The target is a bacterial YlxP-like protein.

Target sequence: MVVGILTVKLGIPGARSLKEKRKVVRSVKDRVKAKFNASIAEVANHDLHQTATLGVSVVSADAPHADSQLQKILSLINETALVSHVSTELLNINER

Starting binder sequence: HASPEEKDELQKKLLLLFLKLETLMREDPAVAGIKFPDVDALGDPDYDYDGARAFLDEVDAKGNPELRALARRTKRQVDRVEAAANQ

Predicted structure:
Amino acid sequence: MVVGILTVKLGIPGARSLKEKRKVVRSVKDRVKAKFNASIAEVANHDLHQTATLGVSVVSADAPHADSQLQKILSLINETALVSHVSTELLNINER
Amino acid sequence: HASPEEKDELQKKLLLLFLKLETLMREDPAVAGIKFPDVDALGDPDYDYDGARAFLDEVDAKGNPELRALARRTKRQVDRVEAAANQ
């Protein structure tokens, strides 16, 4: 069992307020949750109007499937906002 | 005293730990019904750190070994975030 973590920094150049940013971030979160069994939250830059850092977590039976899910989630996010910094991490989970 | 940058980094680490917890809890029937805390409120001056620790204690009591270890690590991170917020 593998846990995949995606951290992505977004630019939202059209946002002129925190309210406009939050609307974009909420839309991204809702779209991801609608299509994927994933956890997603804003993890940094909460007070910036045009920048958001999102964290995403998925679980899969194996690393190729986890990576495939994260890439699809990243593609969906990139439809809504400018993606500027991406990191991924795959963690093997040992059953005991 | 933690700098503003250090406080932000402590909070980011905690939020990533909560994401890991939420994901792993969905895979363990013993904890799937435990109500996840409101992480969006983290950073409010009145955030319920005691409620967050009580949640983590419940996961530590009921979860599989991986979840229990993660809950203990997350509880230590809650303590660090609270300490930095109270400075």

All structures and binding effects here are computed estimates, and confirming them would take experiments.

In the first trial, changing the binder's leucine 16 to phenylalanine and glutamate 22 to leucine is predicted to be detrimental to binding relative to the starting design, our baseline. Leu16, on the binder's first helix, grazes the target's Thr7, Val43 and Gly55, while Glu22 hydrogen bonds to the target's Ser39. The variant cannot be placed reliably on the target, so either the added bulk or the loss of a polar group could be responsible.

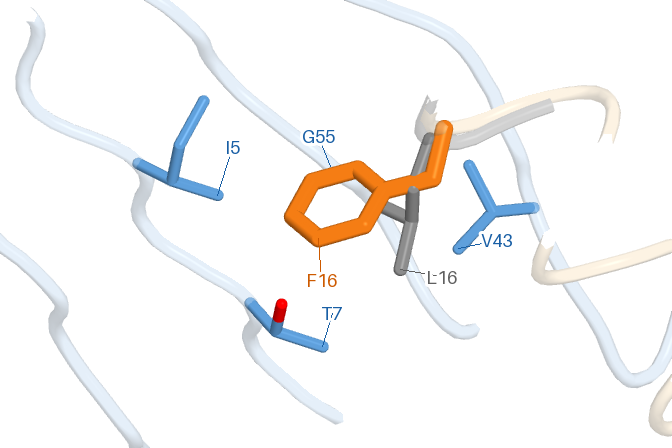
Leucine 16 (gray) to phenylalanine (orange), overlaid on the baseline's pose, with target Ile5, Thr7, Val43 and Gly55 in blue. These views use one predicted model apiece and draw its polar contacts as dashes; only those that persist from model to model count as bonds in the text.

Benchmarked against the baseline, the lysine 20 to aspartate variant ranks lower for predicted binding. Lys20 rests against the target's Ile5 and Leu91, whereas the variant's position is uncertain. Lysine's long hydrocarbon stem probably suits this greasy patch better than a short, charged side chain.

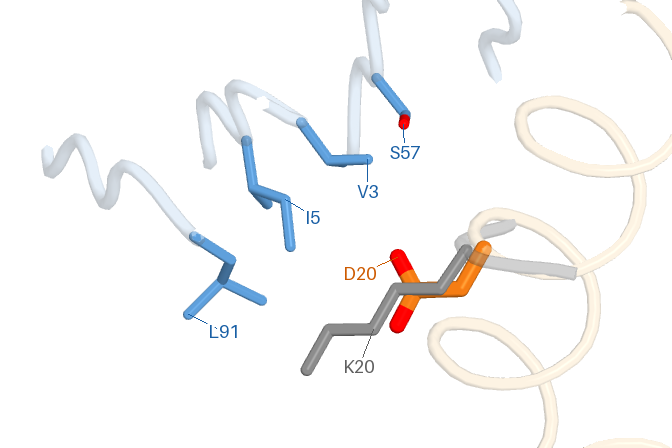
Lysine 20 to aspartate, with target Val3, Ile5, Ser57 and Leu91.

If we change leucine 19 to phenylalanine, the baseline is expected to remain the better binder. Leu19 nestles against Ser39, Ile40, Ala41 and Gly55 on the target's strands. No dependable arrangement emerges with phenylalanine, whose rigid ring may be too large for the space.

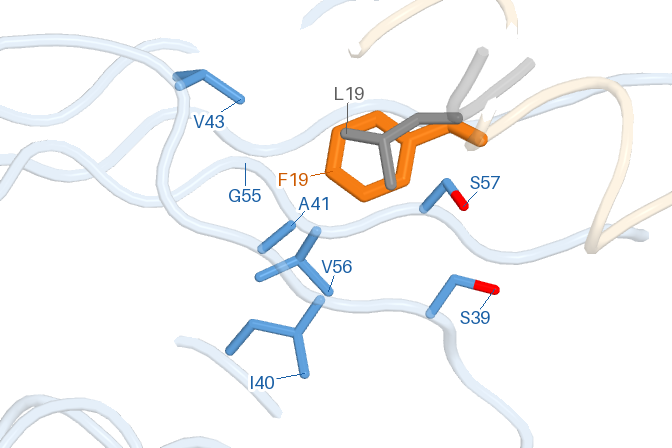
Leucine 19 to phenylalanine, with target Ser39, Ile40, Ala41 and Gly55.

Mutating arginine 26 to proline seems unfavorable to modelled binding. Arg26 hydrogen bonds to Asn37 in a target loop. The variant's contacts are unclear, but proline cannot supply that bond and may also distort the binder's helix.

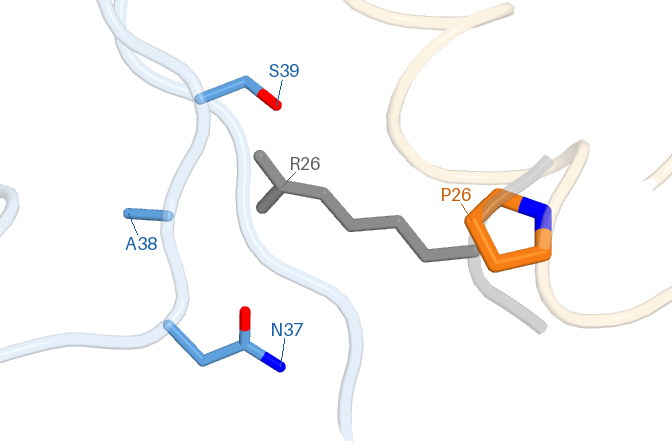
Arginine 26 to proline, with target Asn37, Ala38 and Ser39.

After changing leucine 15 to histidine and arginine 26 to tyrosine, predicted affinity is lower. The baseline sets Leu15 against the target's Val43 and links Arg26 to the target's Asn37. With rings at both positions, the complex is too uncertain to show which mutation matters.

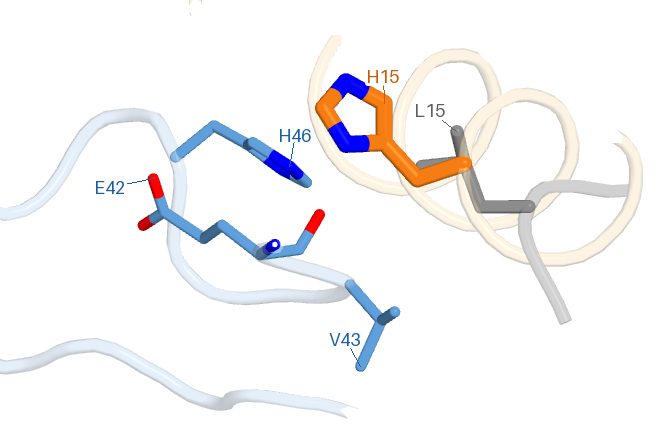
Leucine 15 to histidine, with target Glu42, Val43 and His46.

Changing glutamate 22 to lysine is expected to harm binding relative to the baseline. It reverses the charge of a side chain that hydrogen bonds to the target's Ser39, and the variant has no clear placement. This spot may prefer glutamate's carboxylate.

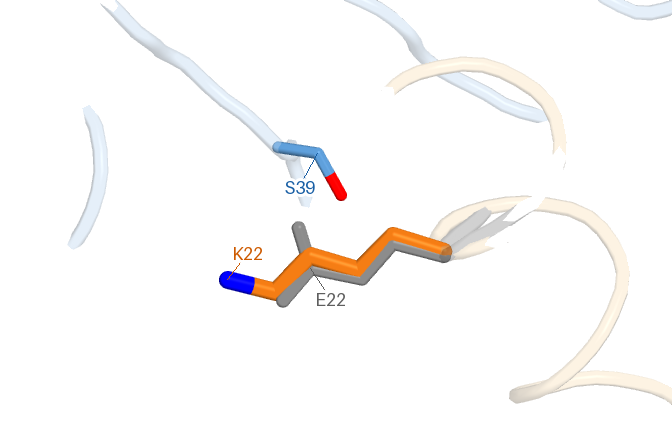
Glutamate 22 to lysine, overlaid on the baseline's pose, with target Ser39.

Compared with the baseline, a variant combining glutamate 22 to histidine and proline 65 to lysine ranks lower for computed binding. Glu22 is again the partner of the target's Ser39, while Pro65, on the binder's fourth helix, only brushes the target's Arg96. The new contacts cannot be trusted, though a disturbed hydrogen bond or repulsion between lysine and arginine could contribute.

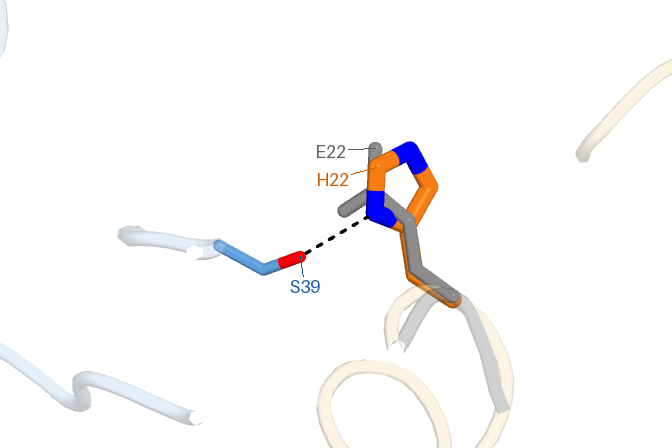
Glutamate 22 to histidine, with target Ser39.

If leucine 15 to tryptophan goes ahead, the baseline is predicted to stay the stronger binder. Leucine already lies against the target's Val43, and the variant finds no convincing fit. There may simply be no room for tryptophan.

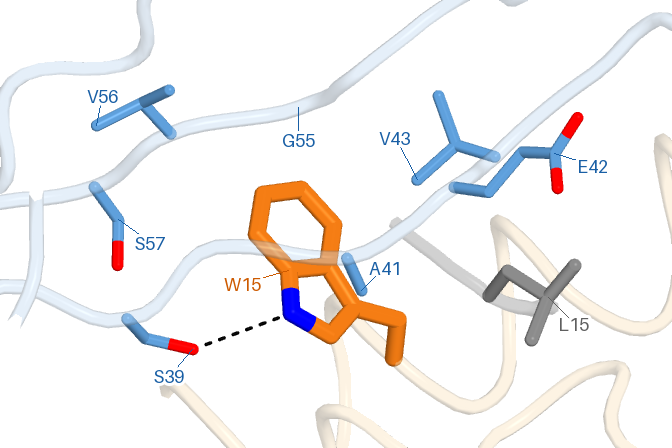
Leucine 15 to tryptophan, with target Ala41, Glu42, Val43 and nearby strand residues.

Together, lysine 12 to tryptophan and leucine 16 to threonine appear unfavorable to predicted binding. Lys12 leans on the target's Val43, which Leu16 also lightly touches. The variant's placement is unresolved, but tryptophan could crowd the surface, and threonine is less suited to a helix than leucine.

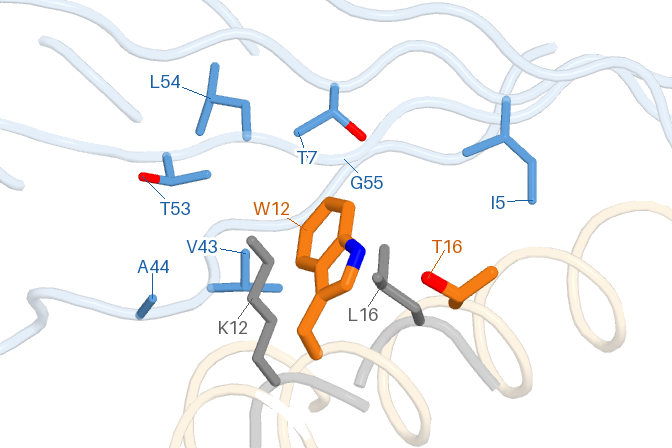
Lysine 12 to tryptophan and leucine 16 to threonine, with target Thr7, Val43, Ala44 and Gly55.

After mutating leucine 15 to glycine, predicted affinity is far higher. Glycine keeps only a glancing contact with the target's Val43, but other binder residues gain: Gln11 hydrogen bonds to target His46, Lys12 meets target Ala44, and Thr23 bonds to the backbone of target Ser57. Removing the side chain probably lets the helix settle closer, consistent with the poorer results for histidine and tryptophan. This variant becomes the baseline.

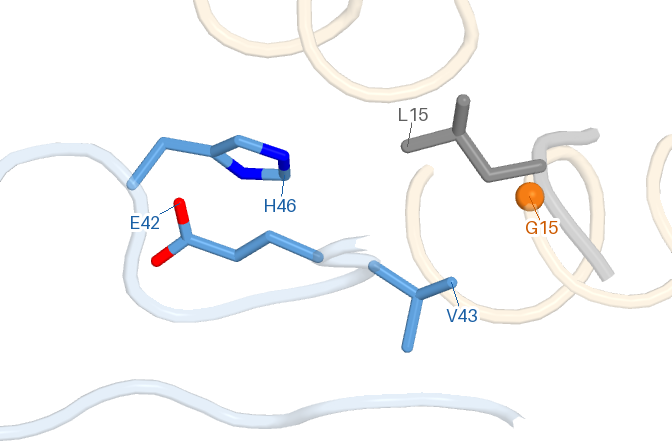
Leucine 15 to glycine, with target Glu42, Val43 and His46.

Changing leucine 16 to proline and proline 65 to leucine is predicted to be highly detrimental to binding. In the new baseline, Leu16 sits against the target's Val43 and Pro65 skims the target's Arg96. The variant has no reliable placement. A proline within the main contact helix is a plausible cause, though this trial does not isolate it.

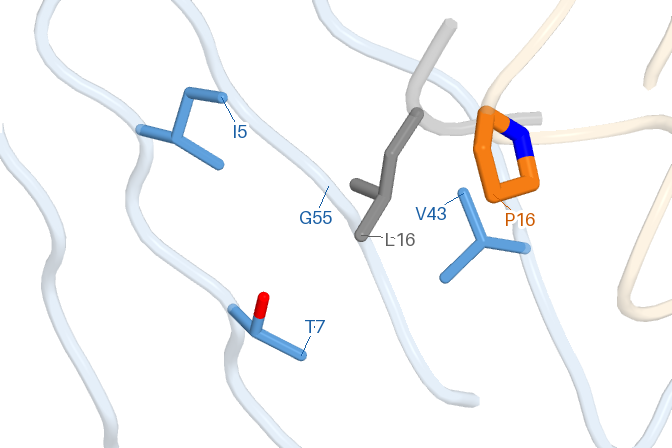
Leucine 16 to proline, with target Ile5, Thr7, Val43 and Gly55.

Set against the baseline, the glutamine 11 to arginine variant ranks higher for predicted binding. Arginine gives up glutamine's hydrogen bond to the target's His46, only grazing that residue and Val43. Meanwhile, the binder's Asp8 gains contact with target Ala44 and a hydrogen bond to the backbone of target Asn45, so the benefit may be indirect. Arg11 joins Gly15 in the baseline.

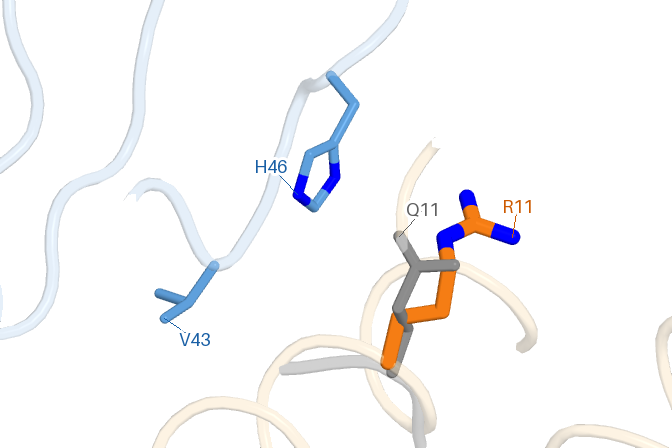
Glutamine 11 to arginine, with target Val43 and His46.

If we change leucine 16 to phenylalanine and arginine 26 to lysine, the baseline is expected to remain much the better binder. Phe16 reaches beyond the target's Val43 to Ile5, Thr7 and Gly55, while Lys26 keeps the hydrogen bond to target Asn37 but loses the one to Ser39. New contacts form elsewhere, including a salt bridge from binder Asp44 to target Arg22, but the binder's Lys20 and Glu66 leave the target's Leu91 and Ile93, respectively. The pair may shift the binder into a poorer fit despite the added contacts.

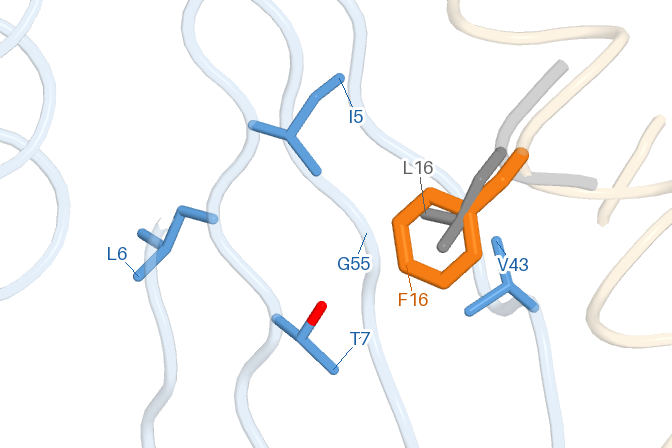
Leucine 16 to phenylalanine, with target Ile5, Thr7, Val43 and Gly55.

Mutating threonine 23 to alanine seems to make little difference to computed binding. Thr23 hydrogen bonds to the target's Ser39 and Ser57 and rests against Val58 and Val59, all of which alanine scarcely reaches. A new hydrogen bond from the backbone of binder Leu19 to target Ser57 may compensate. The baseline keeps threonine.

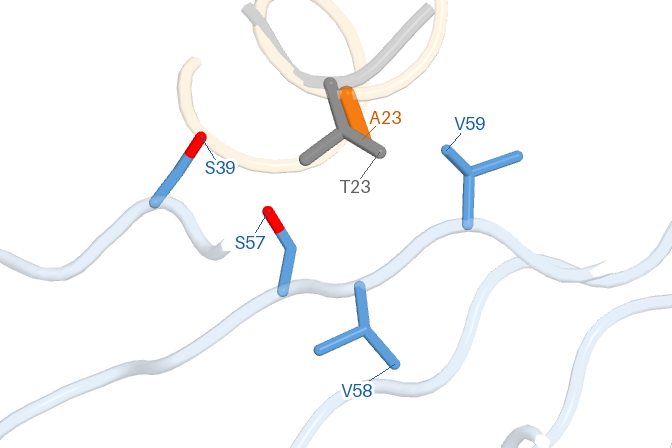
Threonine 23 to alanine, with target Ser39, Ser57, Val58 and Val59.

After changing aspartate 8 to glutamate, predicted affinity is about the same. Both acidic residues contact the target's Ala44 and hydrogen bond to the backbone of Asn45. That may explain the tie, although the binder's Lys12 loses its packing and backbone hydrogen bond with target Val43. Asp8 stays.

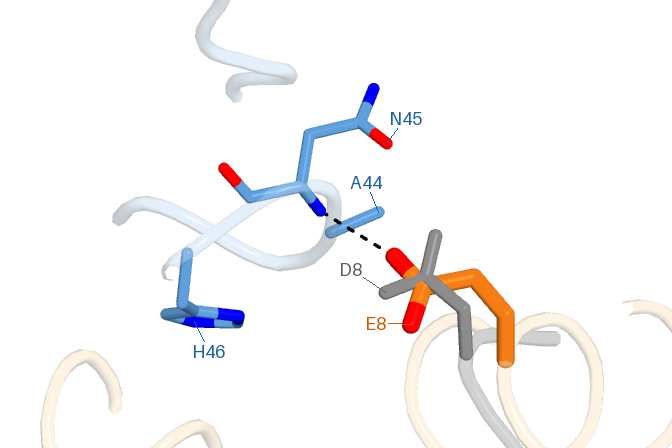
Aspartate 8 to glutamate, with target Ala44, Asn45 and His46.

Changing threonine 23 to leucine is predicted to weaken binding greatly relative to the baseline. Leucine contacts the target's Ala38, Ser39, Ser57 and Val58 without threonine's hydrogen bonds. Despite some gains elsewhere, the binder's Lys20, Arg26 and Glu27 lose their respective links to the target's Leu91, Ser39 and Val59. Since alanine also lacks threonine's hydrogen bonds and is tolerated, bulk is the likelier problem.

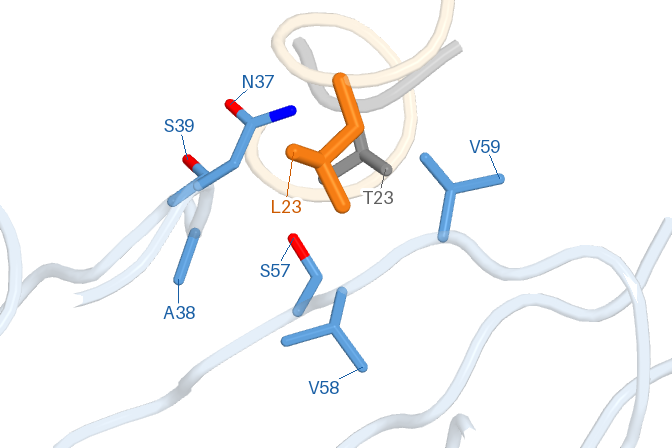
Threonine 23 to leucine, with target Ala38, Ser39, Ser57, Val58 and Val59.

Benchmarked against the baseline, the variant with lysine 20 to isoleucine and glutamate 66 to isoleucine ranks higher for predicted binding. Position 20 keeps its contact with the target's Ile5 and trades Leu91 for Val3. Position 66 stays against the target's Ile93 and adds Glu95. Nonpolar side chains plausibly suit these largely hydrophobic surfaces better than charged ones, though neither mutation can be credited alone. Both are kept.

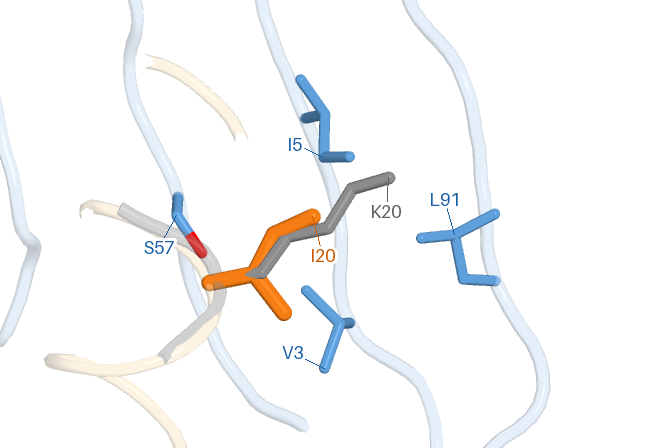
Lysine 20 to isoleucine, with target Val3, Ile5, Ser57 and Leu91.

The best design overall carries glutamine 11 to arginine, leucine 15 to glycine, lysine 20 to isoleucine and glutamate 66 to isoleucine. It ranks far above the start for predicted binding, and its interface is modelled with confidence.

Final binder sequence: HASPEEKDELRKKLGLLFLILETLMREDPAVAGIKFPDVDALGDPDYDYDGARAFLDEVDAKGNPILRALARRTKRQVDRVEAAANQ

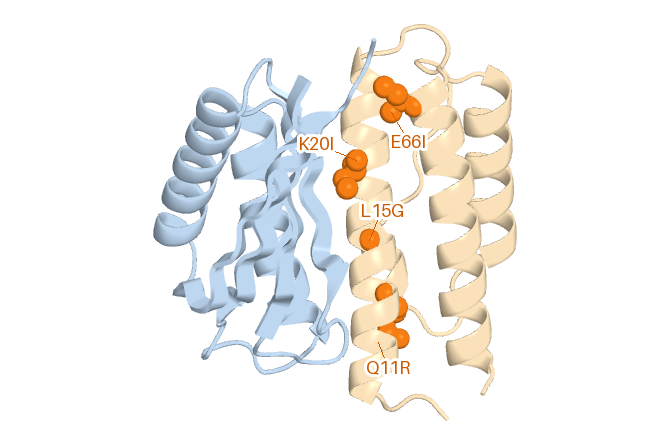
The final complex, with the target in pale blue, the binder in pale orange and side chains that differ from the start as orange spheres.

For this target, the predictions favor a helix lying close against the exposed strands. Its nonpolar center uses Leu16 against target Val43, Leu19 against the target surface around Ala41 and Gly55, and Ile20 and Leu24 on the target's Val3 and Ile5 patch. Isoleucine at 20 is favored together with Ile66, which meets target Ile93. Small residues matter too: glycine is preferred at binder position 15, and threonine or alanine at 23.

Around that center, the favored design has polar contacts: an acidic residue at position 8 for the backbone of target Asn45, Glu22 for target Ser39, Arg26 for target Asn37 and Ser39, and Asp40 on the second helix for a salt bridge to target Lys29. The binder's Lys12 lies along target Val43 and Ala44, and arginine is preferred to glutamine at 11 despite little direct contact. The predictions argue against bulky side chains at binder positions 15, 19 and 23, aspartate at 20, lysine at 22 and proline within the contact stretch of the helix. Replacing Leu16 also looks risky, although that evidence comes only from paired mutations.